Side chains at a nanobody interface with an RNA recognition motif protein

The starting design is a nanobody that sits against a helical face of its target, an RNA recognition motif domain-containing protein from Puia, and reaches onto a neighbouring strand. All structures here are predicted, and every statement about binding is computed from them, not measured.

Target sequence: MQIRIGNLNVMTTQKQLAELFFPFGKVTSSKIESSDPKGRSRRIGFIEMNNLCGKEAIRKLHLLLFMNSYIEVDEVFS

Starting nanobody sequence: QVQLQESGGGLVQAGGSLTLSCAVSGLTLSDYYMGWFRQAPGKEREFVAAIWRSFGITQYTDSVKGRFTISRDNAKNTVFLQMNSLKPEDTAVYYCAALNFDRGYGFHDPGSAAYWGQGTQVTVSS

Predicted structure:
Amino acid sequence: MQIRIGNLNVMTTQKQLAELFFPFGKVTSSKIESSDPKGRSRRIGFIEMNNLCGKEAIRKLHLLLFMNSYIEVDEVFS
Amino acid sequence: QVQLQESGGGLVQAGGSLTLSCAVSGLTLSDYYMGWFRQAPGKEREFVAAIWRSFGITQYTDSVKGRFTISRDNAKNTVFLQMNSLKPEDTAVYYCAALNFDRGYGFHDPGSAAYWGQGTQVTVSS
Repeated sequence: MQIRIGNLNVMTTQKQLAELFFPFGKVTSSKIESSDPKGRSRRIGFIEMNNLCGKEAIRKLHLLLFMNSYIEVDEVFS
Repeated sequence: QVQLQESGGGLVQAGGSLTLSCAVSGLTLSDYYMGWFRQAPGKEREFVAAIWRSFGITQYTDSVKGRFTISRDNAKNTVFLQMNSLKPEDTAVYYCAALNFDRGYGFHDPGSAAYWGQGTQVTVSS
């Protein structure tokens, strides 16, 4: 599944985002969106992991205080 | 050579408090997720608490939420478990663990432990 993380701290890196998710299961992708290739963080990230582990991570991390920001963690449907 | 050494266990009355310590040598604590597990007589080792290697993020088993606090001091290479409002059902051997998620197990699974301590006994009398 793909997971969207909103309201990230502007300083959150993709490595830090992956480290948040590792205890829930295998992370196959971690990305932070930016305004352009050299731009500022859009405060949005994406994690890919299997469905069962991802659903637990969403449940446990949604509205968690992470790096002084209450993050929004949701499943991406396409 | 990695060693995890628990201390601070003992006998305490119900409602009392204990602080467990886990002194770590042979690894850099800031590189590790850490956890506490416990094993009561005749039962399997069960998850108690975990702490992420960064950001102060913690998880607890439901039966200890609000009563137990896991913490770490990376400068002292030590992990702690503050146990308050202790109950007889908290009686167990408590184990410190250094966790590794490369095998795909979760924070609550003993299979995530790369290293175990030898354990410290906690006994809560009524």

Residues are numbered sequentially along each chain, not by an antibody scheme. In the binder's CDR1, Tyr33 hydrogen-bonds to the backbone of target Glu19 and lies against Phe22 and Pro23. In CDR2, Trp52, Phe55 and Ile57 cover a largely hydrophobic stretch of the target, Arg53 pairs with target Glu19, and Gln59 meets target Lys60. From CDR3, Phe101 and Phe107 flank target Pro23. Each variant below is made from the best design so far.

As a result of F107Y, predicted affinity increases. The binder's Phe107 rests on target Pro23 and Phe24 and makes a backbone-to-backbone hydrogen bond with Pro23. Tyrosine does the same, so these contacts do not explain the gain, although its hydroxyl offers a polar group at the edge of the ring. The mutation is carried forward.

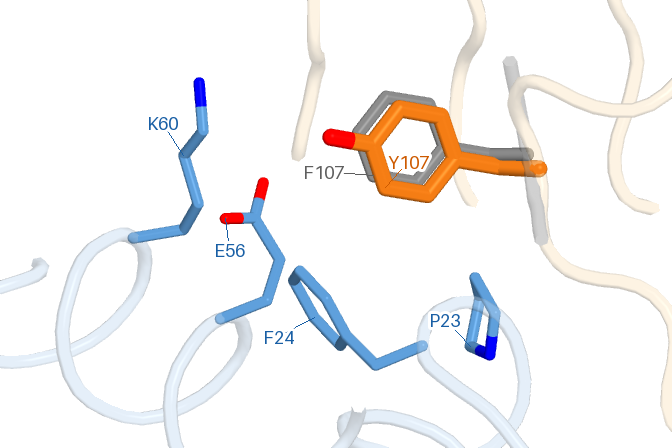
F107Y with target Pro23, Phe24, Glu56 and Lys60, showing the old side chain in gray, the new one in orange and the target's residues in blue. Throughout, dashed lines are the polar contacts of just the one model drawn; some don't hold up in repeat predictions, and the text doesn't count them.

Relative to the best design so far, R53N probably binds far worse. The binder's Arg53 lies along target Glu19 and forms a salt bridge with it, whereas the short, neutral asparagine hardly reaches it. Binder Tyr33 picks up contact with target Phe22, but this apparently cannot replace the charge pair. Arg53 stays.

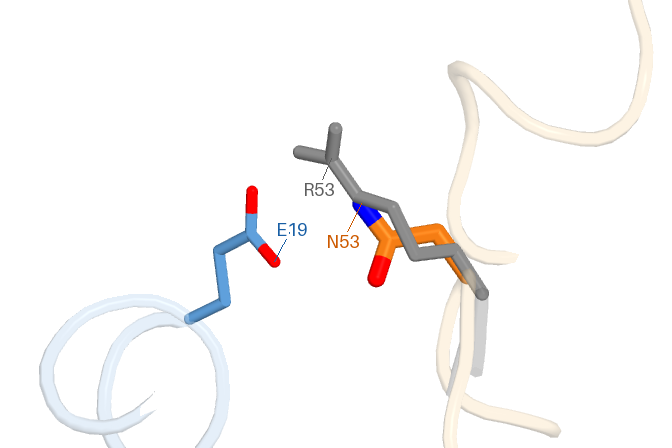
R53N beside target Glu19.

With G106M, the binder is predicted to hold the target about as firmly. Gly106, in CDR3, only grazes target Pro23, while methionine extends onto target Phe24 and Cys53. There is evidently room for a long side chain, but the added nonpolar contact brings no clear benefit, and glycine is retained.

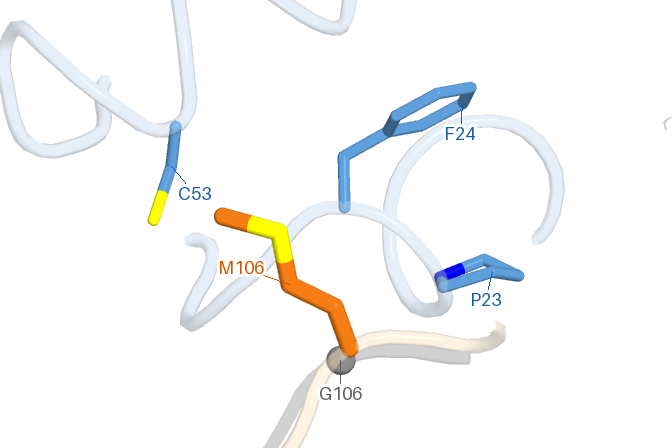
G106M with target Pro23, Phe24 and Cys53.

Following F55V, the modelled complex shows greatly impaired binding. The binder's Phe55 spans target Gln16, Phe66 and Met67, and valine touches only Phe66. Both side chains are hydrophobic, so the likely problem is size: a small branched group cannot cover the surface that a ring does. Phe55 is kept.

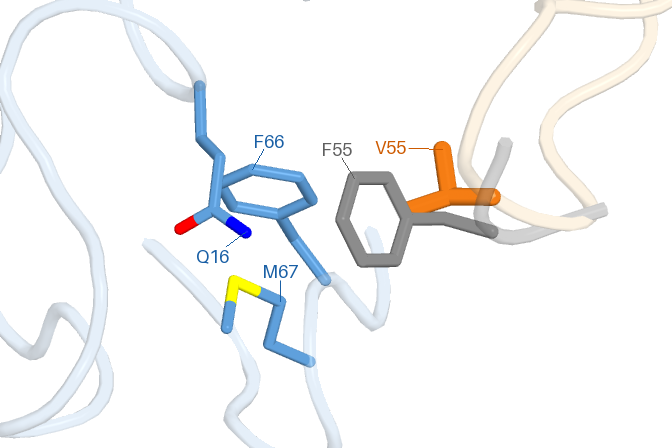
F55V with target Gln16, Phe66 and Met67.

The Y107N variant, modelled with the target, appears to be a much weaker binder. The binder's Tyr107 lies across target Pro23 and Phe24, and with asparagine there the complex has no reliably predicted arrangement. We cannot read new contacts from it, but a small amide is plausibly a poor substitute for a ring on this nonpolar surface. Tyr107 remains.

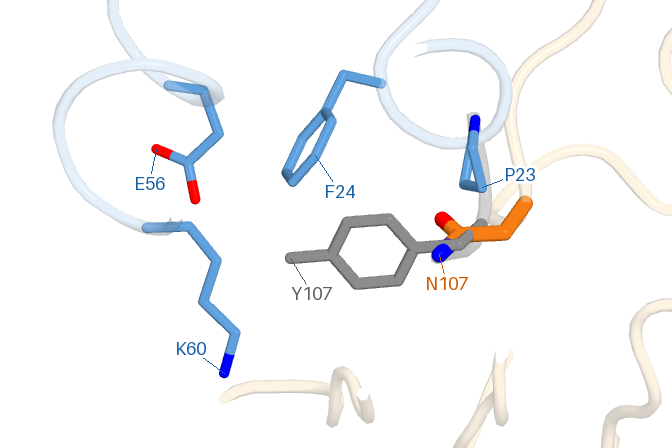
Y107N with target Pro23, Phe24, Glu56 and Lys60.

As a result of R53M, computed affinity falls sharply. Methionine has much of arginine's length but no charge, and it makes no consistent contact with the target. The binder's Trp52 also shifts toward target Glu19 and Phe66, giving up Pro23, Phe24 and its hydrogen bond to Leu20, while binder Gln59 comes to touch Phe24. Together with R53N, this suggests that the salt bridge to Glu19 matters and may help position CDR2. The mutation is dropped.

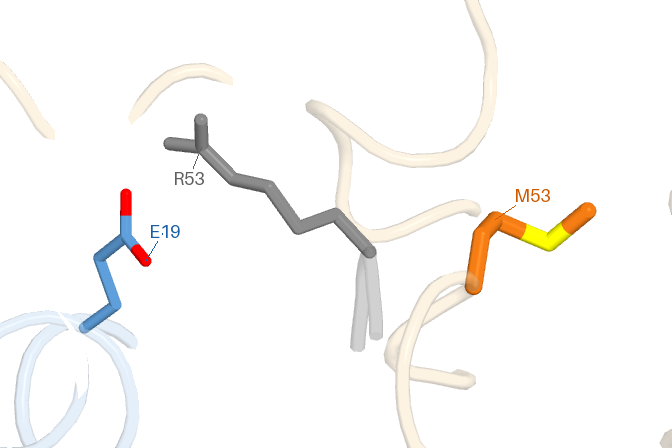
R53M beside target Glu19.

Compared with the best design so far, Y33K probably binds much worse. The binder's Tyr33 combines a hydrogen bond to the backbone of target Glu19 with contact on Pro23. Lysine might look suitable near a glutamate, yet the prediction yields no trustworthy placement of the binder. A flexible, charged chain presumably cannot do the work of a rigid ring with a hydroxyl, and Tyr33 stays.

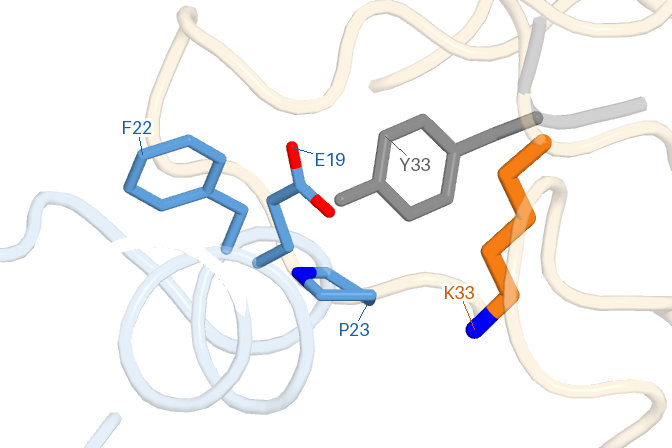
Y33K with target Glu19, Phe22 and Pro23.

With I57S, the binder is expected to hold the target far less firmly. Its Ile57 nestles against target Leu20, Leu64 and Phe66, where the helix meets the strand. Serine only brushes these residues. Small and polar, it probably leaves this hydrophobic patch poorly covered, so isoleucine is retained.

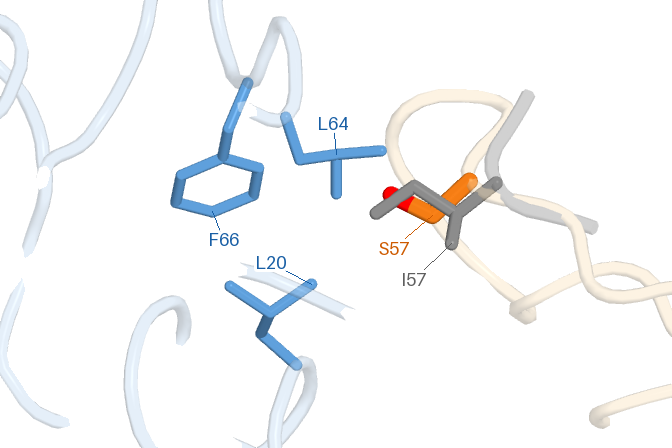
I57S with target Leu20, Leu64 and Phe66.

Following W52F, the complex shows a large predicted loss of binding. Phenylalanine touches target Leu20, Pro23 and Phe24, just as the binder's Trp52 does, but the hydrogen bond to the Leu20 backbone disappears. Tryptophan's indole NH can donate such a bond and a phenyl ring cannot. That loss, perhaps along with the smaller ring, is the likely cause. Trp52 is kept.

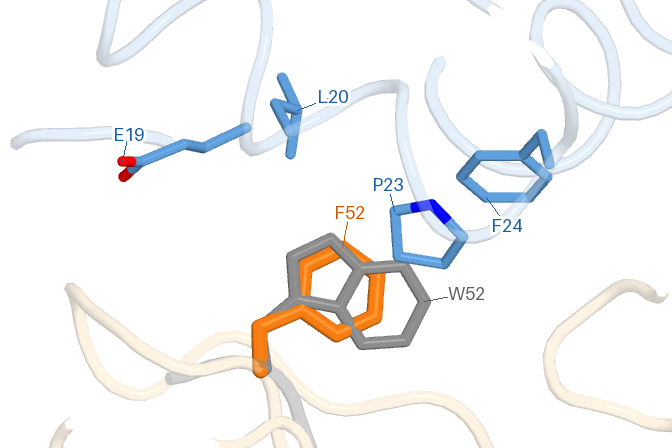
W52F with target Glu19, Leu20, Pro23 and Phe24.

Modelled in complex with the target, the Y107S variant seems a far weaker binder. Serine preserves the backbone hydrogen bond and the contact with target Pro23, and even adds a hydrogen bond to that residue's backbone, but it loses Phe24. Elsewhere, binder Gly104 gains a backbone hydrogen bond with target Lys26, binder Gln59 leaves target Lys60, and binder Lys65 approaches the like-charged target Arg59. As with asparagine, polar groups apparently do not make up for the missing ring. The mutation is set aside.

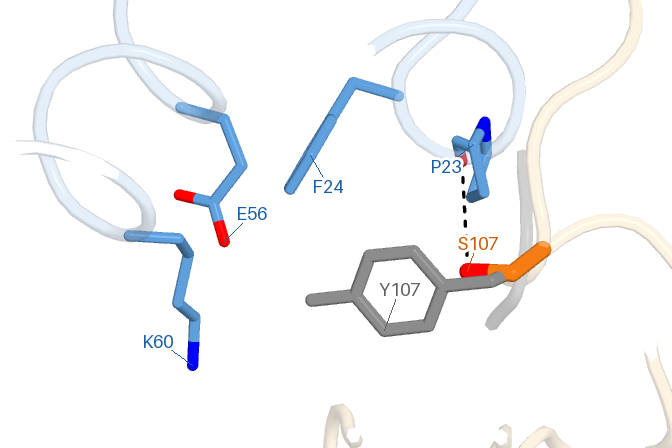
Y107S with target Pro23, Phe24, Glu56 and Lys60.

As a result of Y33R, predicted affinity drops steeply. As with lysine, no dependable binding geometry emerges to replace the one in which binder Tyr33 meets target Glu19 and Pro23. Tyrosine's bond is to the backbone of Glu19, so the nearby acid need not make this a good site for a positive charge. Tyr33 remains.

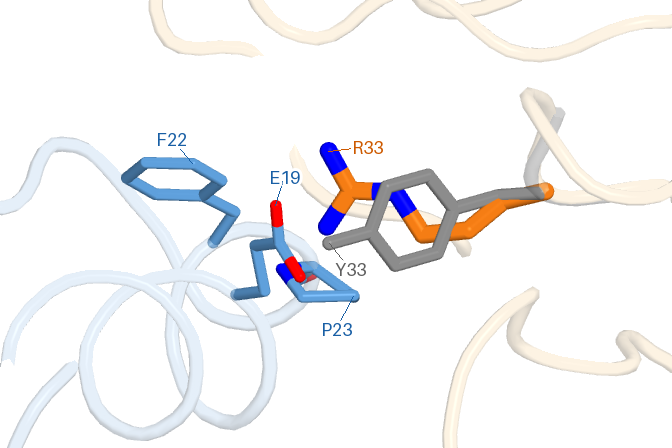
Y33R laid onto the earlier design's pose, with target Glu19, Phe22 and Pro23.

Relative to the best design so far, I57V probably binds about the same. Valine, one carbon smaller than the binder's Ile57, gives up target Phe66 but still sits on Leu20 and Leu64. Set beside serine, it suggests that a branched hydrophobic group on these leucines is what counts. With no clear gain, Ile57 stays.

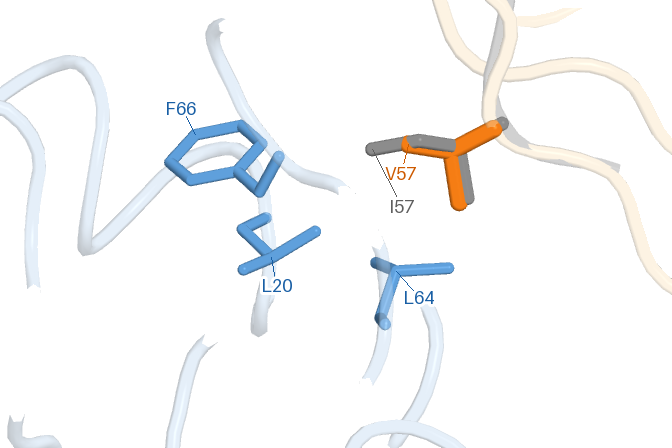
I57V with target Leu20, Leu64 and Phe66.

With F101Y, the binder is modelled as holding the target much less firmly. Tyrosine lies on target Phe22 and Pro23 as the binder's Phe101 does, and binder Arg53 now sits near the like-charged target Lys15. These contacts do not clearly account for so large a loss, though the hydroxyl may be awkward to accommodate. The same substitution that is favored at position 107 is disfavored here, and Phe101 is kept.

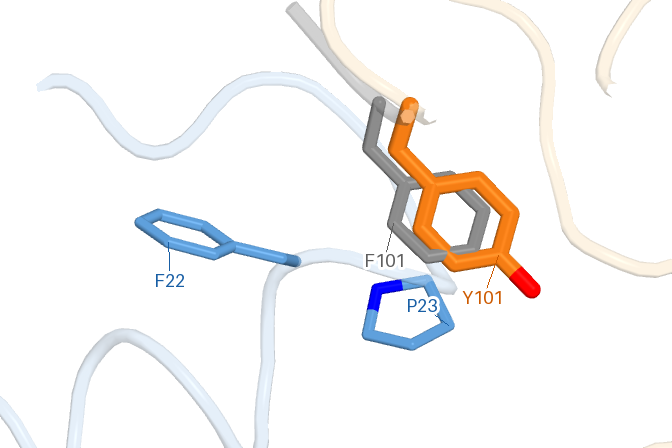
F101Y with target Phe22 and Pro23.

Following F101P, computed binding is severely impaired. Proline still touches target Phe22 and Pro23, and binder Tyr33 and Asp102 both gain contact with Phe22, so the contacts alone give no explanation. Proline offers less surface than phenylalanine and restricts the backbone, which may distort CDR3. The mutation is not adopted.

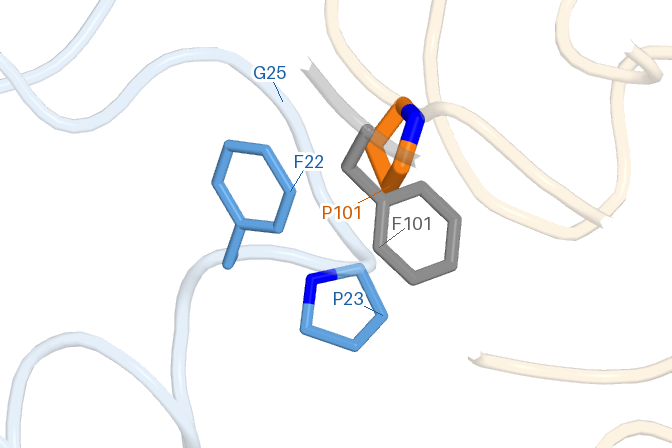
F101P with target Phe22, Pro23 and Gly25.

The Q59W variant is, in the model, seemingly a much weaker binder. The binder's Gln59 rests against target Lys60, and tryptophan does too, without finding another partner. The reason for the loss is unclear from the contacts, but a bulky, rigid ring may fit this polar spot less well than a flexible amide. Gln59 stays.

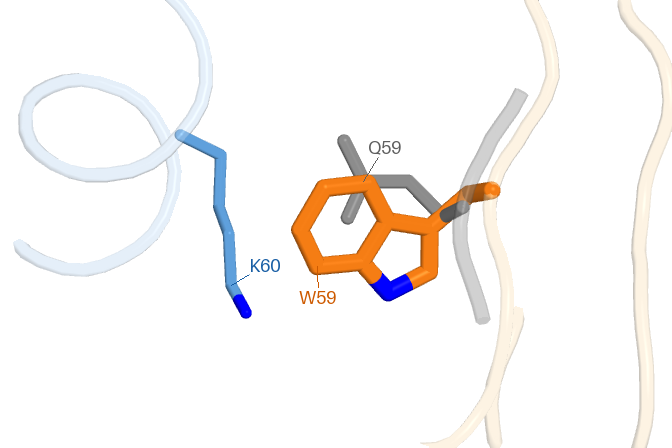
Q59W beside target Lys60.

As a result of F101D, expected affinity decreases greatly. Aspartate replaces the binder's ring on target Phe22 and Pro23 with a small charged group, and the complex can no longer be modelled with confidence. Taking a carboxylate out of water to face a nonpolar surface is generally costly, which may be the trouble here. Phe101 remains.

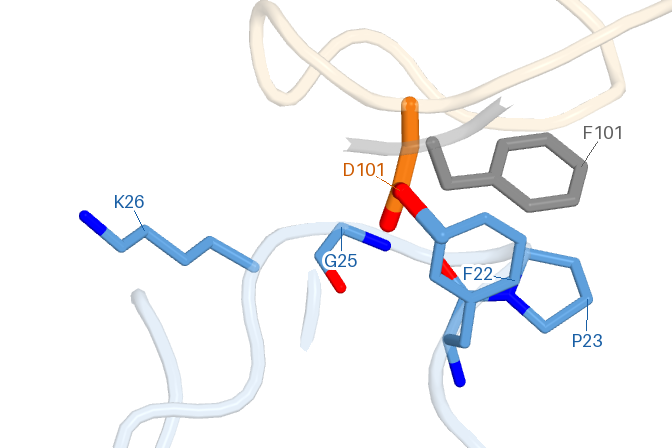
F101D with target Phe22, Pro23, Gly25 and Lys26.

Against the best design so far, Y33N probably binds far worse. Asparagine loses the hydrogen bond that binder Tyr33 makes to the target's Glu19 backbone and scarcely meets Pro23. Binder Trp52 also loses its packing against target Leu20. An amide can form hydrogen bonds, but this one seems too short to reach, and tyrosine is retained.

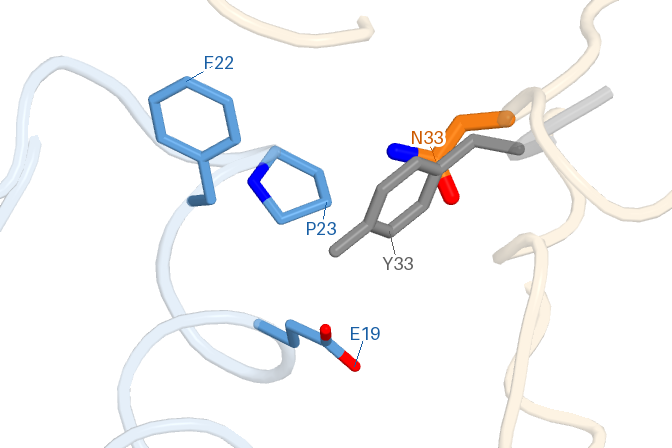
Y33N with target Glu19, Phe22 and Pro23.

With G106R, the binder is predicted to hold the target more firmly. Where its Gly106 only skims target Pro23, arginine lies along Phe24 and forms a salt bridge with Glu56. Methionine also reaches Phe24 but gives no clear gain, so the charge pair is the likely source of the improvement. This variant, which also carries Tyr107, becomes the best design so far.

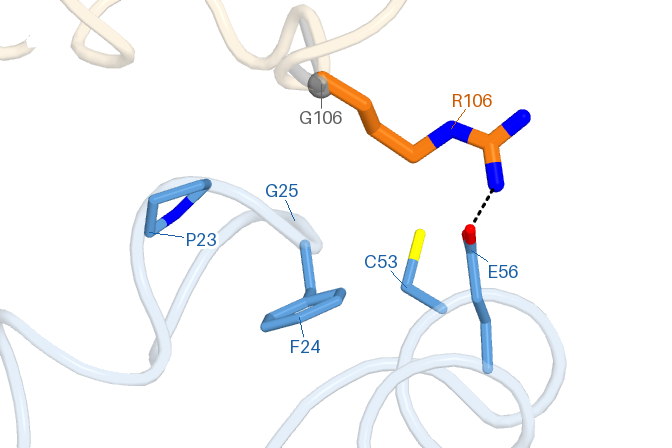
G106R with target Pro23, Phe24, Gly25, Cys53 and Glu56.

Following Y33N, now made alongside Arg106, the complex again shows greatly impaired binding in the prediction. The binder's hydrogen bond to the backbone of target Glu19 is gone, and asparagine makes only glancing contact with Pro23. The salt bridge introduced in CDR3 apparently cannot offset this loss in CDR1, and Tyr33 stays.

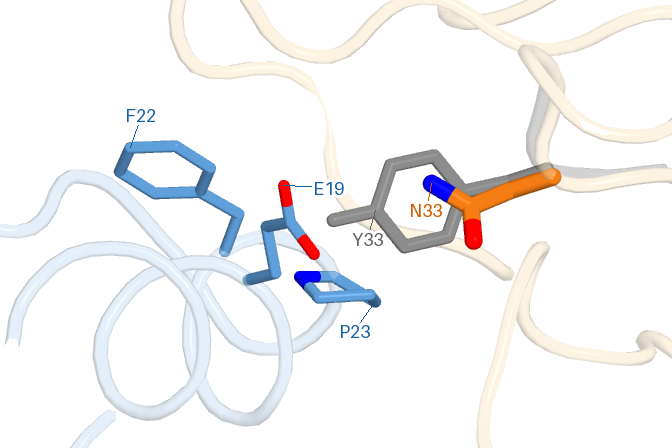
Y33N in the Arg106 design, with target Glu19, Phe22 and Pro23.

The best design overall is F107Y/G106R, which is predicted to bind far better than the starting nanobody and has a confidently modelled interface. In it, binder Tyr107 also hydrogen-bonds to target Glu56, so both new side chains engage the same acid.

Final nanobody sequence: QVQLQESGGGLVQAGGSLTLSCAVSGLTLSDYYMGWFRQAPGKEREFVAAIWRSFGITQYTDSVKGRFTISRDNAKNTVFLQMNSLKPEDTAVYYCAALNFDRGYRYHDPGSAAYWGQGTQVTVSS

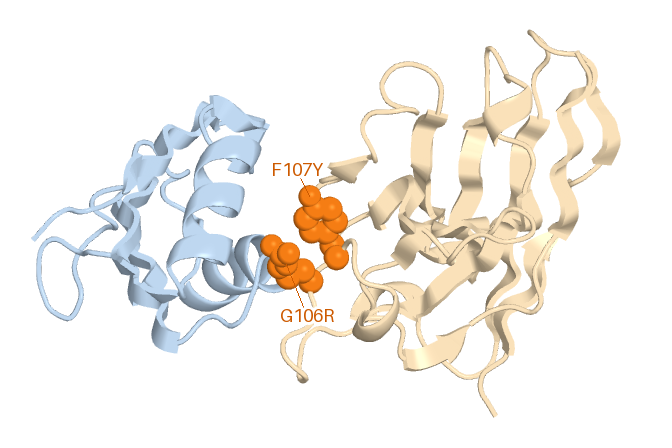
The whole final complex, with the target in pale blue, the binder in pale orange and the side chains changed from the start as orange spheres.

The predictions favor a binder that covers the target's Leu20, Phe22, Pro23 and Phe24 with aromatic rings, each suited to its site. They favor tyrosine at binder position 33 and tryptophan at 52, both able to hydrogen-bond to the target's backbone, along with phenylalanine at 101 and tyrosine at 107. Toward the target's Leu64, Phe66 and Met67, they favor phenylalanine at 55 and a branched hydrophobic residue, isoleucine or valine, at 57. Around this core, arginines at 53 and 106 pair with target Glu19 and Glu56, and glutamine at 59 sits against Lys60.

The changes to avoid, by these predictions, are shrinking the rings, putting small polar or charged groups on the nonpolar surface, removing the charge at 53 and placing tryptophan at 59. Even close aromatic substitutes are disfavored at 52 and 101.